The target is the RDF protein.

Target sequence: MSKVIVNKVAIARFLRERGIPTRESIFASVILGNAGIDLPEIADAFDVAAENPPRFQAVYDALEAAHVQSQSPTVLADELALNR

Starting binder sequence: SVLSFKEIVEEFLKYLSPEDRERFIKKFKKFMEHLEKGGEGVEESLEELVDLLKEILKKLHKKGNKEAIFYFIIFLIYFYRAVSNNEIFKDLLQ

A model of the two together, with the target as the first chain:
């Protein structure tokens, strides 16, 4: 098994351990791994984010809410273009 | 204090240069337009968007901006959730 594949598996497991569902964890791990970011860097990013607990918790809560209801990508693209 | 997908994307975009923000919005909109048209060009436009995301991620990584990397990861999760319910996009991801 190549080191790139091993790194992606480790990243996906790390995200799963944080409560992120399997398919989302795999998708993110592929992008992160292909960009050359390894697990220690991802863990450090999470540690830094946790230093601001209210902000970190708001993002975590948003993860749970987004699983319940997805927003239309077309509507989002239009809103992003307007909310500059 | 629950953030919407729009708010998560806006947090992610704050870490991008104005130029990279415009590039992202343009390619994201292009991908969505192809997706609505029934799939022709969807795969190519998705590849272009993903290539831009990787380029942006490498820039953030080089700068050592840990918060930006965190929000980028959150964006990836939300992006997958937001588009995975689209029937054409589901087939592409399979």
């Amino acid at each position: 098994m190549s080191k790139v594949i091993v790194n992606k598996v480790a990243i996906a497991r790390f995200l799963r351990e944080r409560g992120i569902p399997t398919r989302e964890s795999i998708f993110a791990s592929v992008i992160l791994g292909n960009a050359g970011i390894d697990l220690p860097e991802i863990a450090d990013a999470f540690d830094v984010a946790a230093e601001n607990p209210p902000r970190f918790q708001a993002v975590y809560d948003a993860l749970e809410a987004a699983h319940v209801q997805s927003q239309s990508p077309t509507v989002l693209a239009d809103e992003l273009a307007l909310n500059r | 204090s629950v953030l919407s997908f729009k708010e998560i994307v806006e947090e992610f975009l704050k870490y991008l240069s104005p130029e990279d923000r415009e590039r992202f919005i343009k390619k994201f909109k292009k991908f969505m337009e192809h997706l609505e048209k029934g799939g022709e060009g969807v795969e190519e436009s998705l590849e272009e968007l993903v290539d831009l995301l990787k380029e942006i991620l490498k820039k953030l990584h080089k700068k050592g901006n840990k918060e930006a990397i965190f929000y980028f990861i959150i964006f990836l999760i939300y992006f997958y959730r937001a588009v995975s319910n689209n029937e054409i996009f589901k087939d592409l991801l399979q």

All structures and outcomes here are computed, so each verdict reflects a prediction about the interface and not a measured affinity.

The first step combines K54D and A82Q. Lys54, in the binder's third helix, rests against target Asn34, while Ala82, in its fourth, only grazes target Pro73. The modelled interface improves, and the variant becomes the incumbent, the design on which further edits are made. Asp54 brushes target Asn34 and Ala35, and Gln82 brushes target Ala66, Gln71 and Pro73. Nearby, binder Leu57 gains target Ile31, while binder Arg81 loses target His67. These small shifts do not clearly explain the gain.

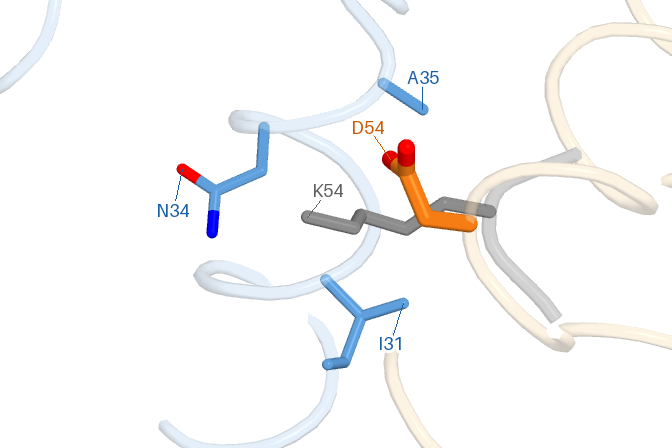
K54D beside target Ile31, Asn34 and Ala35, with the old side chain in gray, the new one in orange and target residues in blue. These views use one predicted model apiece and draw its polar contacts as dashes; the text counts only contacts that most of the models share.

Next come E36K and Y71D. Glu36, in the second helix, hydrogen-bonds to target Ser72 and Thr74, and Tyr71, in the fourth, to target Arg55. The pair is predicted to be tolerated, without benefit, and the incumbent stays. Lys36 gives up the hydrogen bonds and hardly reaches Thr74, whereas Asp71 forms a salt bridge with Arg55. A loss and a gain may cancel, or neither may matter much.

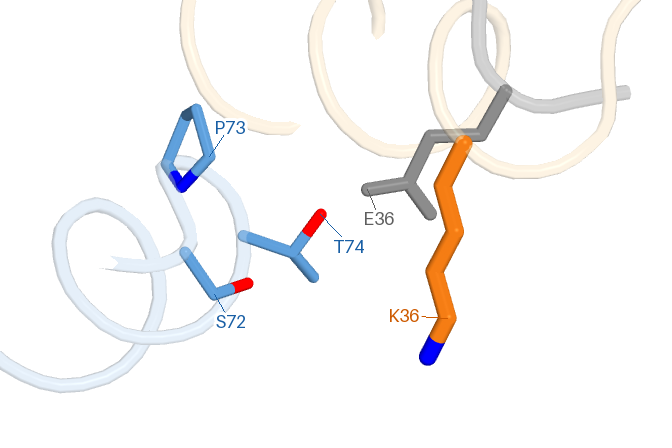
E36K with target Ser72, Pro73 and Thr74.

F70L and L76M both alter the fourth helix. Phe70 sits among target Ala45, Phe46, Ala49, Phe56 and Val59, and binder Leu76 lies against target Phe27, Ala28 and Ile31. The modelled interface deteriorates sharply, and both edits are dropped. The variant has no reliable docked arrangement from which to read contacts. Since both replacements are hydrophobic, shape probably matters: leucine lacks the broad ring, and methionine is longer and more flexible than the leucine it replaces. Either could be responsible.

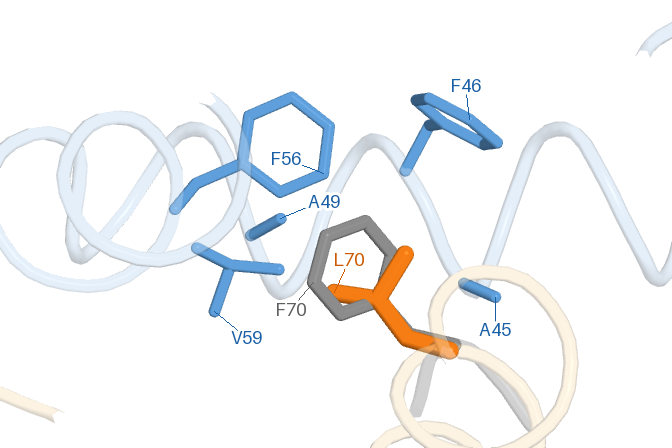
F70L with target Ala45, Phe46, Ala49, Phe56 and Val59.

In the first helix, E10D shortens a glutamate that skims target Leu80 and Asn83, and E11I replaces one that forms a salt bridge with target Arg55. Predicted binding is essentially unchanged, so the incumbent stands. Asp10 keeps the same faint contacts, and Ile11 only brushes Arg55. This salt bridge appears dispensable, as ion pairs open to water often are.

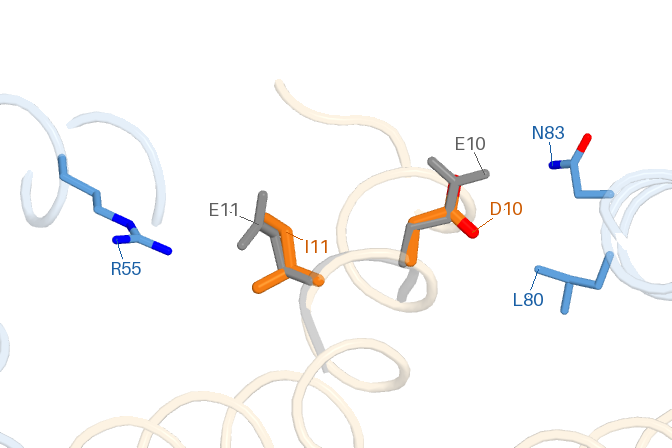
E10D and E11I with target Arg55, Leu80 and Asn83.

F79N and Y80R replace neighbouring aromatics in the fourth helix. Phe79 leans on target Phe27, and Tyr80 spans target Arg23, Glu24 and Phe27. This step is predicted to be severely damaging and is discarded. No dependable binding mode emerges. Stripping two rings from around Phe27 plausibly removes important hydrophobic cover, though this step cannot apportion the loss.

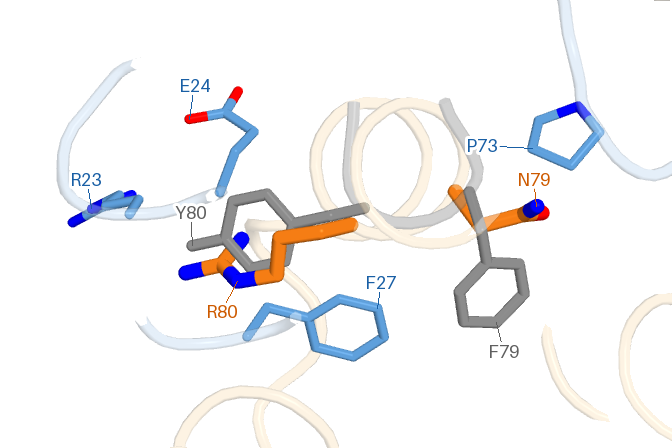
Y80R and F79N with target Arg23, Glu24, Phe27 and Pro73.

M32Q and I73Q introduce two glutamines. Met32, in the second helix, contacts target Pro73, while Ile73, in the fourth, nestles against target Leu32, Ile42 and Phe46. The variant is predicted to bind far more weakly and is set aside. Its position on the target is uncertain. An amide at binder position 73 would face nonpolar side chains that offer no hydrogen bonds, a likely penalty, although M32Q may contribute.

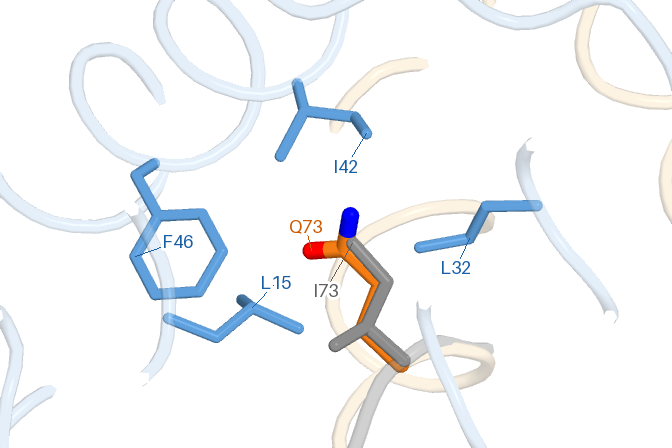
I73Q, overlaid on the earlier design's pose, with target Leu15, Leu32, Ile42 and Phe46.

The following step pairs Y71K with I73W, replacing the tyrosine bonded to target Arg55 and the isoleucine lodged against target Leu32, Ile42 and Phe46. The modelled interface deteriorates greatly, leaving the incumbent in place. The complex cannot be modelled with confidence. Tryptophan may be too bulky for the isoleucine's space, and lysine would bring a positive charge near Arg55; the two effects are not separated.

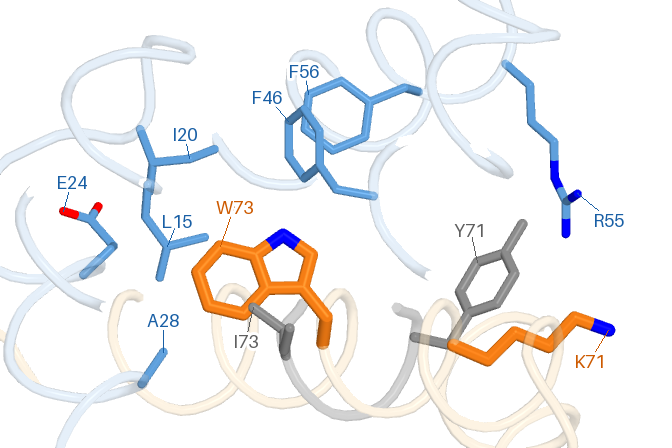
I73W and Y71K with target Leu15, Ile20, Glu24, Ala28, Phe46, Arg55 and Phe56.

E11N removes the glutamate paired with target Arg55, and F70K replaces the ring in the pocket around target Phe46 and Phe56. Together they are predicted to be highly damaging, and neither is kept. No trustworthy pose is found. Because Glu11 has already been replaced without evident cost, suspicion falls on Lys70, which would carry a charge into a hydrophobic pocket.

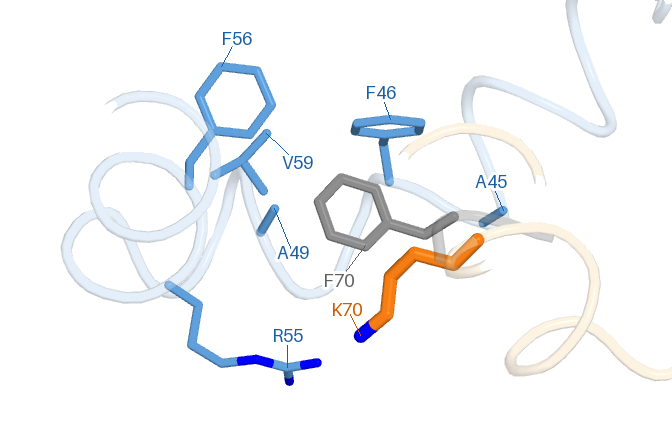
F70K with target Ala45, Phe46, Ala49, Arg55, Phe56 and Val59.

Y71D returns, now with Y78W. Tyr71 hydrogen-bonds to target Arg55, while Tyr78, also in the fourth helix, lies on target Ala62, Leu63 and Ala66 and bonds to the backbone of the first two. The combination is predicted to be advantageous and becomes the incumbent. Asp71 takes over the Arg55 salt bridge from binder Glu11, and Trp78 exchanges the tyrosine's contacts for target Leu76. Binder Phe5 and Ile74 gain target Leu63, although binder Ile73 loses target Ile42 and Phe46. The larger ring may consolidate the hydrophobic packing. Y71D brought no net gain earlier, which points toward tryptophan, but neither edit has been tried alone.

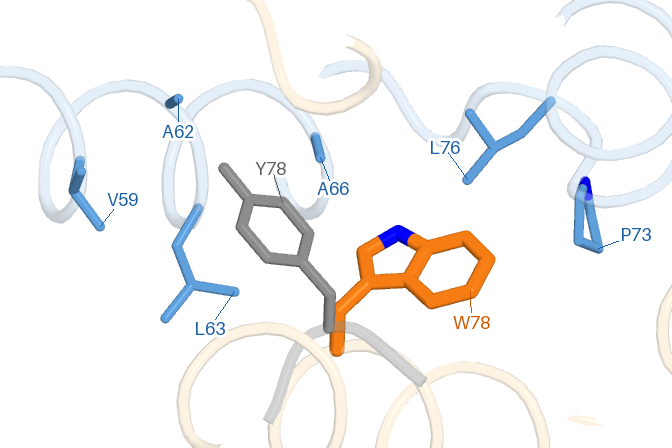
Y78W with target Val59, Ala62, Leu63, Ala66, Pro73 and Leu76.

I8V trims a first-helix residue that contacts target Val59, and V50I enlarges a third-helix residue that just reaches target Ile31. The variant is predicted to bind more tightly, and both edits are carried forward. Val8 retains Val59, while Ile50 now packs against target Phe27 and Ile31. Binder Ile73 recovers target Phe46, and binder Ile74 and Trp78 add target Tyr60 and Leu63, respectively. The extra carbon at position 50 plausibly fills a gap, though I8V may also help the helices settle.

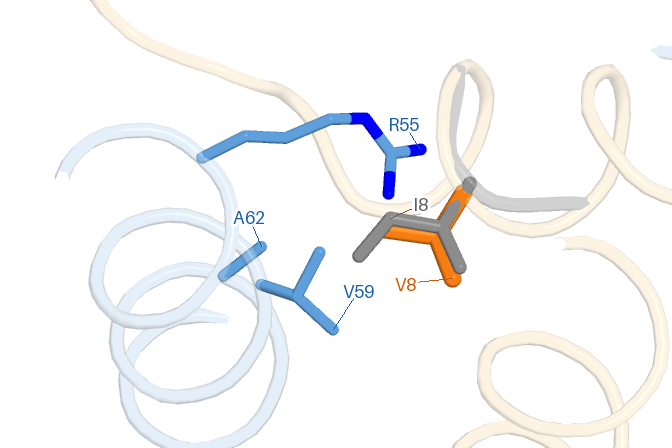
I8V with target Arg55, Val59 and Ala62.

L3M and W78A follow. Leu3, in the binder's N-terminal loop, touches target Ala58 and Val59, and Trp78 covers target Leu63 and Leu76. The modelled interface deteriorates, and the incumbent is retained. Met3 shifts to target Ala58 and Ala62, while Ala78 scarcely reaches target Leu63 and Ala66. Binder Phe5 also loses target Ala62 and Leu63, suggesting that the large ring supports its neighbours' packing as well as its own.

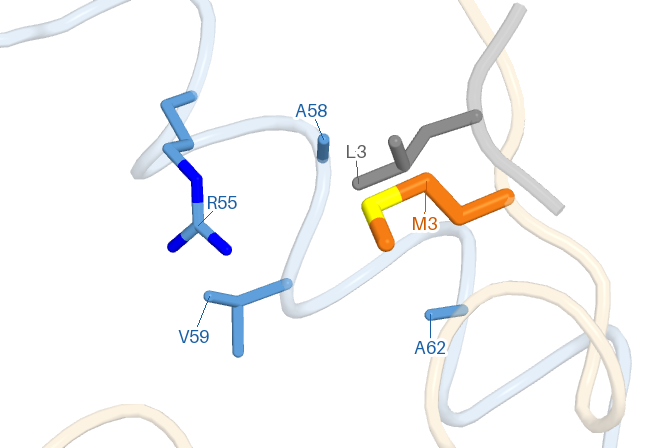
L3M with target Arg55, Ala58, Val59 and Ala62.

Another step couples W78A, which removes the ring from target Leu63 and Leu76, with N85R, at a fourth-helix position that grazes target His67. The design is predicted to bind more weakly and is not adopted. Arg85 gains a hydrogen bond to the His67 backbone, but Ala78 makes little contact and binder Phe5 loses the same partners as before. Two setbacks sharing W78A make the missing tryptophan the probable cause.

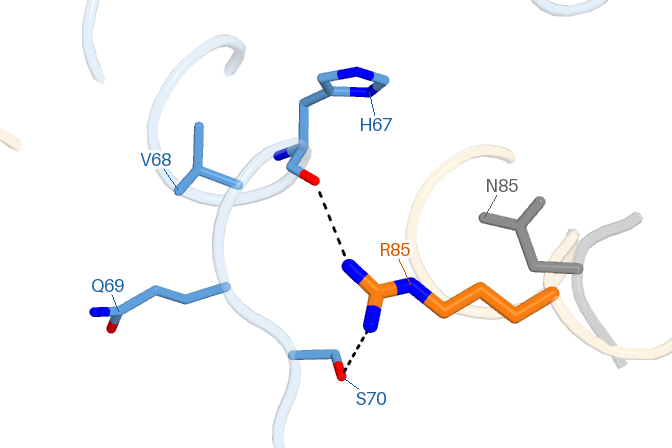
N85R with target His67, Val68, Gln69 and Ser70.

K29H and D71F each replace a charged residue. Lys29, in the second helix, touches target Ala77 and pairs with target Asp78, while Asp71 pairs with target Arg55. The edits are predicted to be tolerated but do not displace the incumbent. His29 keeps both partners, now hydrogen-bonding to Asp78. Phe71 settles on target Val59, and binder Glu11 resumes its bridge to Arg55. Substitute contacts seem to make up for the two lost ion pairs.

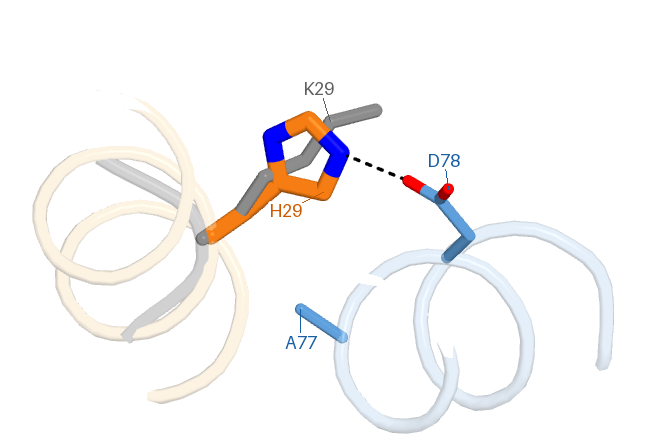
K29H with target Ala77 and Asp78.

E10N is then tried with Y80R. In the incumbent, Glu10 rests on target Leu80, and Tyr80 on target Arg23, Glu24 and Phe27. The modelled interface holds level, and the incumbent remains. Asn10 makes only faint contact with Leu80. Arg80 keeps all three of the tyrosine's partners despite approaching the like charge of Arg23, probably because its long side chain covers similar ground. This implicates F79N, alone or in combination, in the earlier collapse, although the surrounding design has since changed.

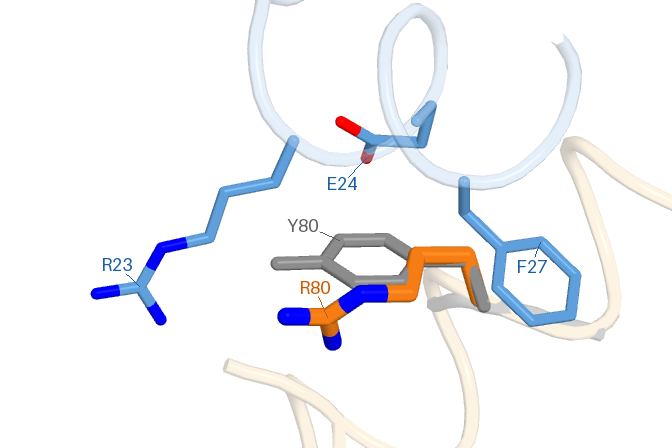
Y80R with target Arg23, Glu24 and Phe27.

I50M and D71A act on the isoleucine against target Phe27 and Ile31 and the aspartate paired with target Arg55. This step is predicted to be damaging, and its edits are left behind. Met50 only skims Ile31, and Ala71 has no lasting target contact, though binder Glu11 again takes up Arg55. A branched side chain may fit position 50 better than a flexible one. Alanine at 71 also offers none of the replacement packing that phenylalanine does, so both edits could contribute.

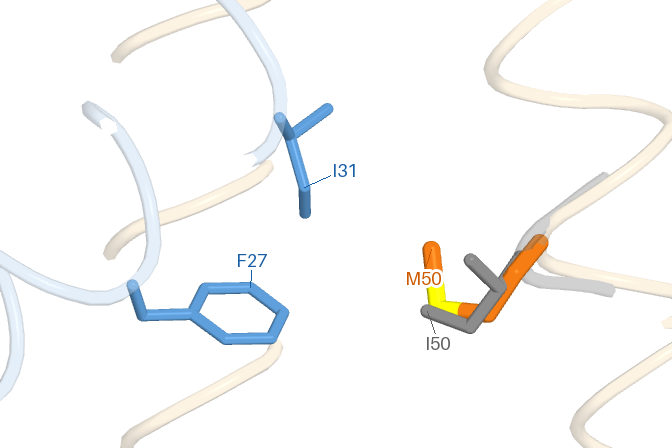
I50M with target Phe27 and Ile31.

F70W and Y80F exchange one aromatic for another. Phe70 contacts target Phe46, Ala49, Phe56 and Val59, and Tyr80 contacts target Arg23, Glu24 and Phe27. Weaker binding is predicted, so the incumbent is unchanged. Phe80 preserves the tyrosine's partners. Trp70 adds target Ala45 and Tyr60, but binder Ile69 loses target Ala45 and binder Ile77 loses target Leu63. Since position 80 accepts even arginine, the likelier explanation is that tryptophan overfills the pocket and pushes its neighbours away.

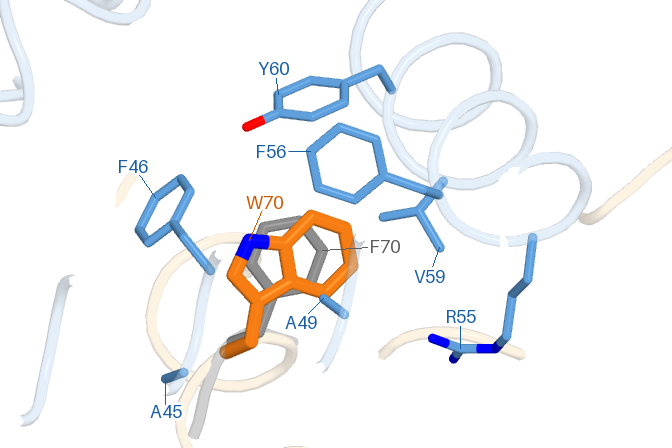
F70W with target Ala45, Phe46, Ala49, Arg55, Phe56, Val59 and Tyr60.

I25L alters a second-helix residue lying on target Leu80 and Ala81, and H61K a third-helix residue that touches target Ile37 and hydrogen-bonds to target Glu41. The predicted effect is neutral, and the incumbent is kept. Leu25 retains only Leu80. Lys61 keeps Ile37, forms a salt bridge with Glu41 and bonds to the backbone of target Gly36, while binder Trp78 loses target Leu63. The added polar contacts may merely offset the lost packing.

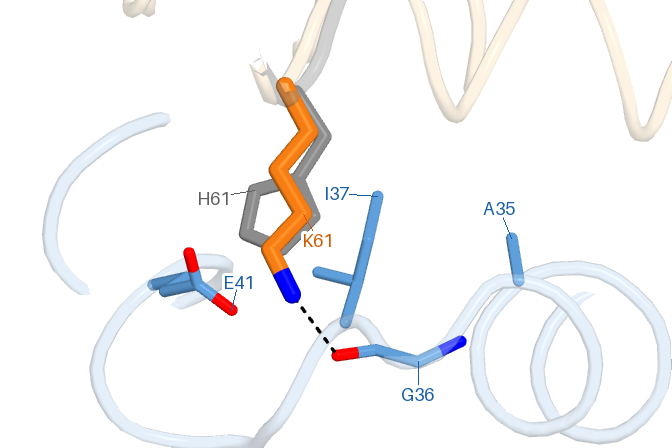
H61K with target Ala35, Gly36, Ile37 and Glu41.

The best design overall carries I8V, V50I, K54D, Y71D, Y78W and A82Q. Its interface is modelled with confidence, and it is predicted to bind far more tightly than the starting binder.

Final binder sequence: SVLSFKEVVEEFLKYLSPEDRERFIKKFKKFMEHLEKGGEGVEESLEELIDLLDEILKKLHKKGNKEAIFDFIIFLIWFYRQVSNNEIFKDLLQ

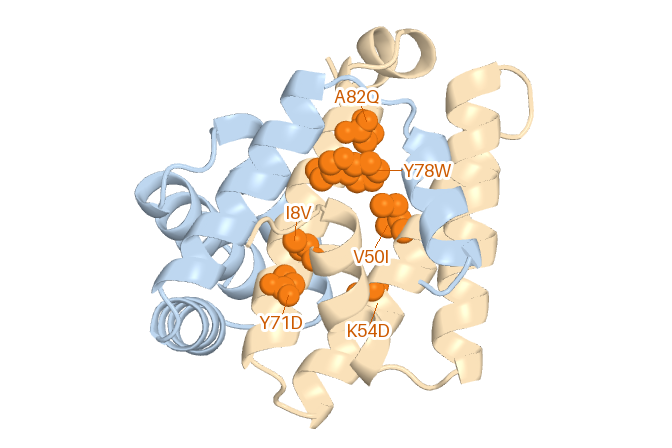
The whole final complex, with the target in pale blue, the binder in pale orange and side chains that differ from the start as orange spheres.

For this target, the predictions favor a closely fitted hydrophobic face on the binder's fourth helix, with the caveat that every inference comes from paired edits. They favor phenylalanine at binder position 70, against target Phe46 and Phe56; isoleucine at 73, against target Leu32 and Phe46; and tryptophan at 78, across target Leu63 and Leu76. Around target Phe27 and Ile31, they support keeping binder Leu76 and Phe79, with Ile50 reaching in from the third helix.

The polar margins appear more permissive. Binder positions 10, 11, 29, 36, 61 and 80 accept substitutions, and an added salt bridge does not reliably improve the modelled interface. Facing target Arg55, position 71 accommodates aspartate, tyrosine or phenylalanine, whereas lysine and alanine appear only in variants predicted to bind more weakly. The edits to avoid are those that put polar or charged groups at 70, 73 or 79, shrink the ring at 70 or 78, or force extra bulk into 70 or 73.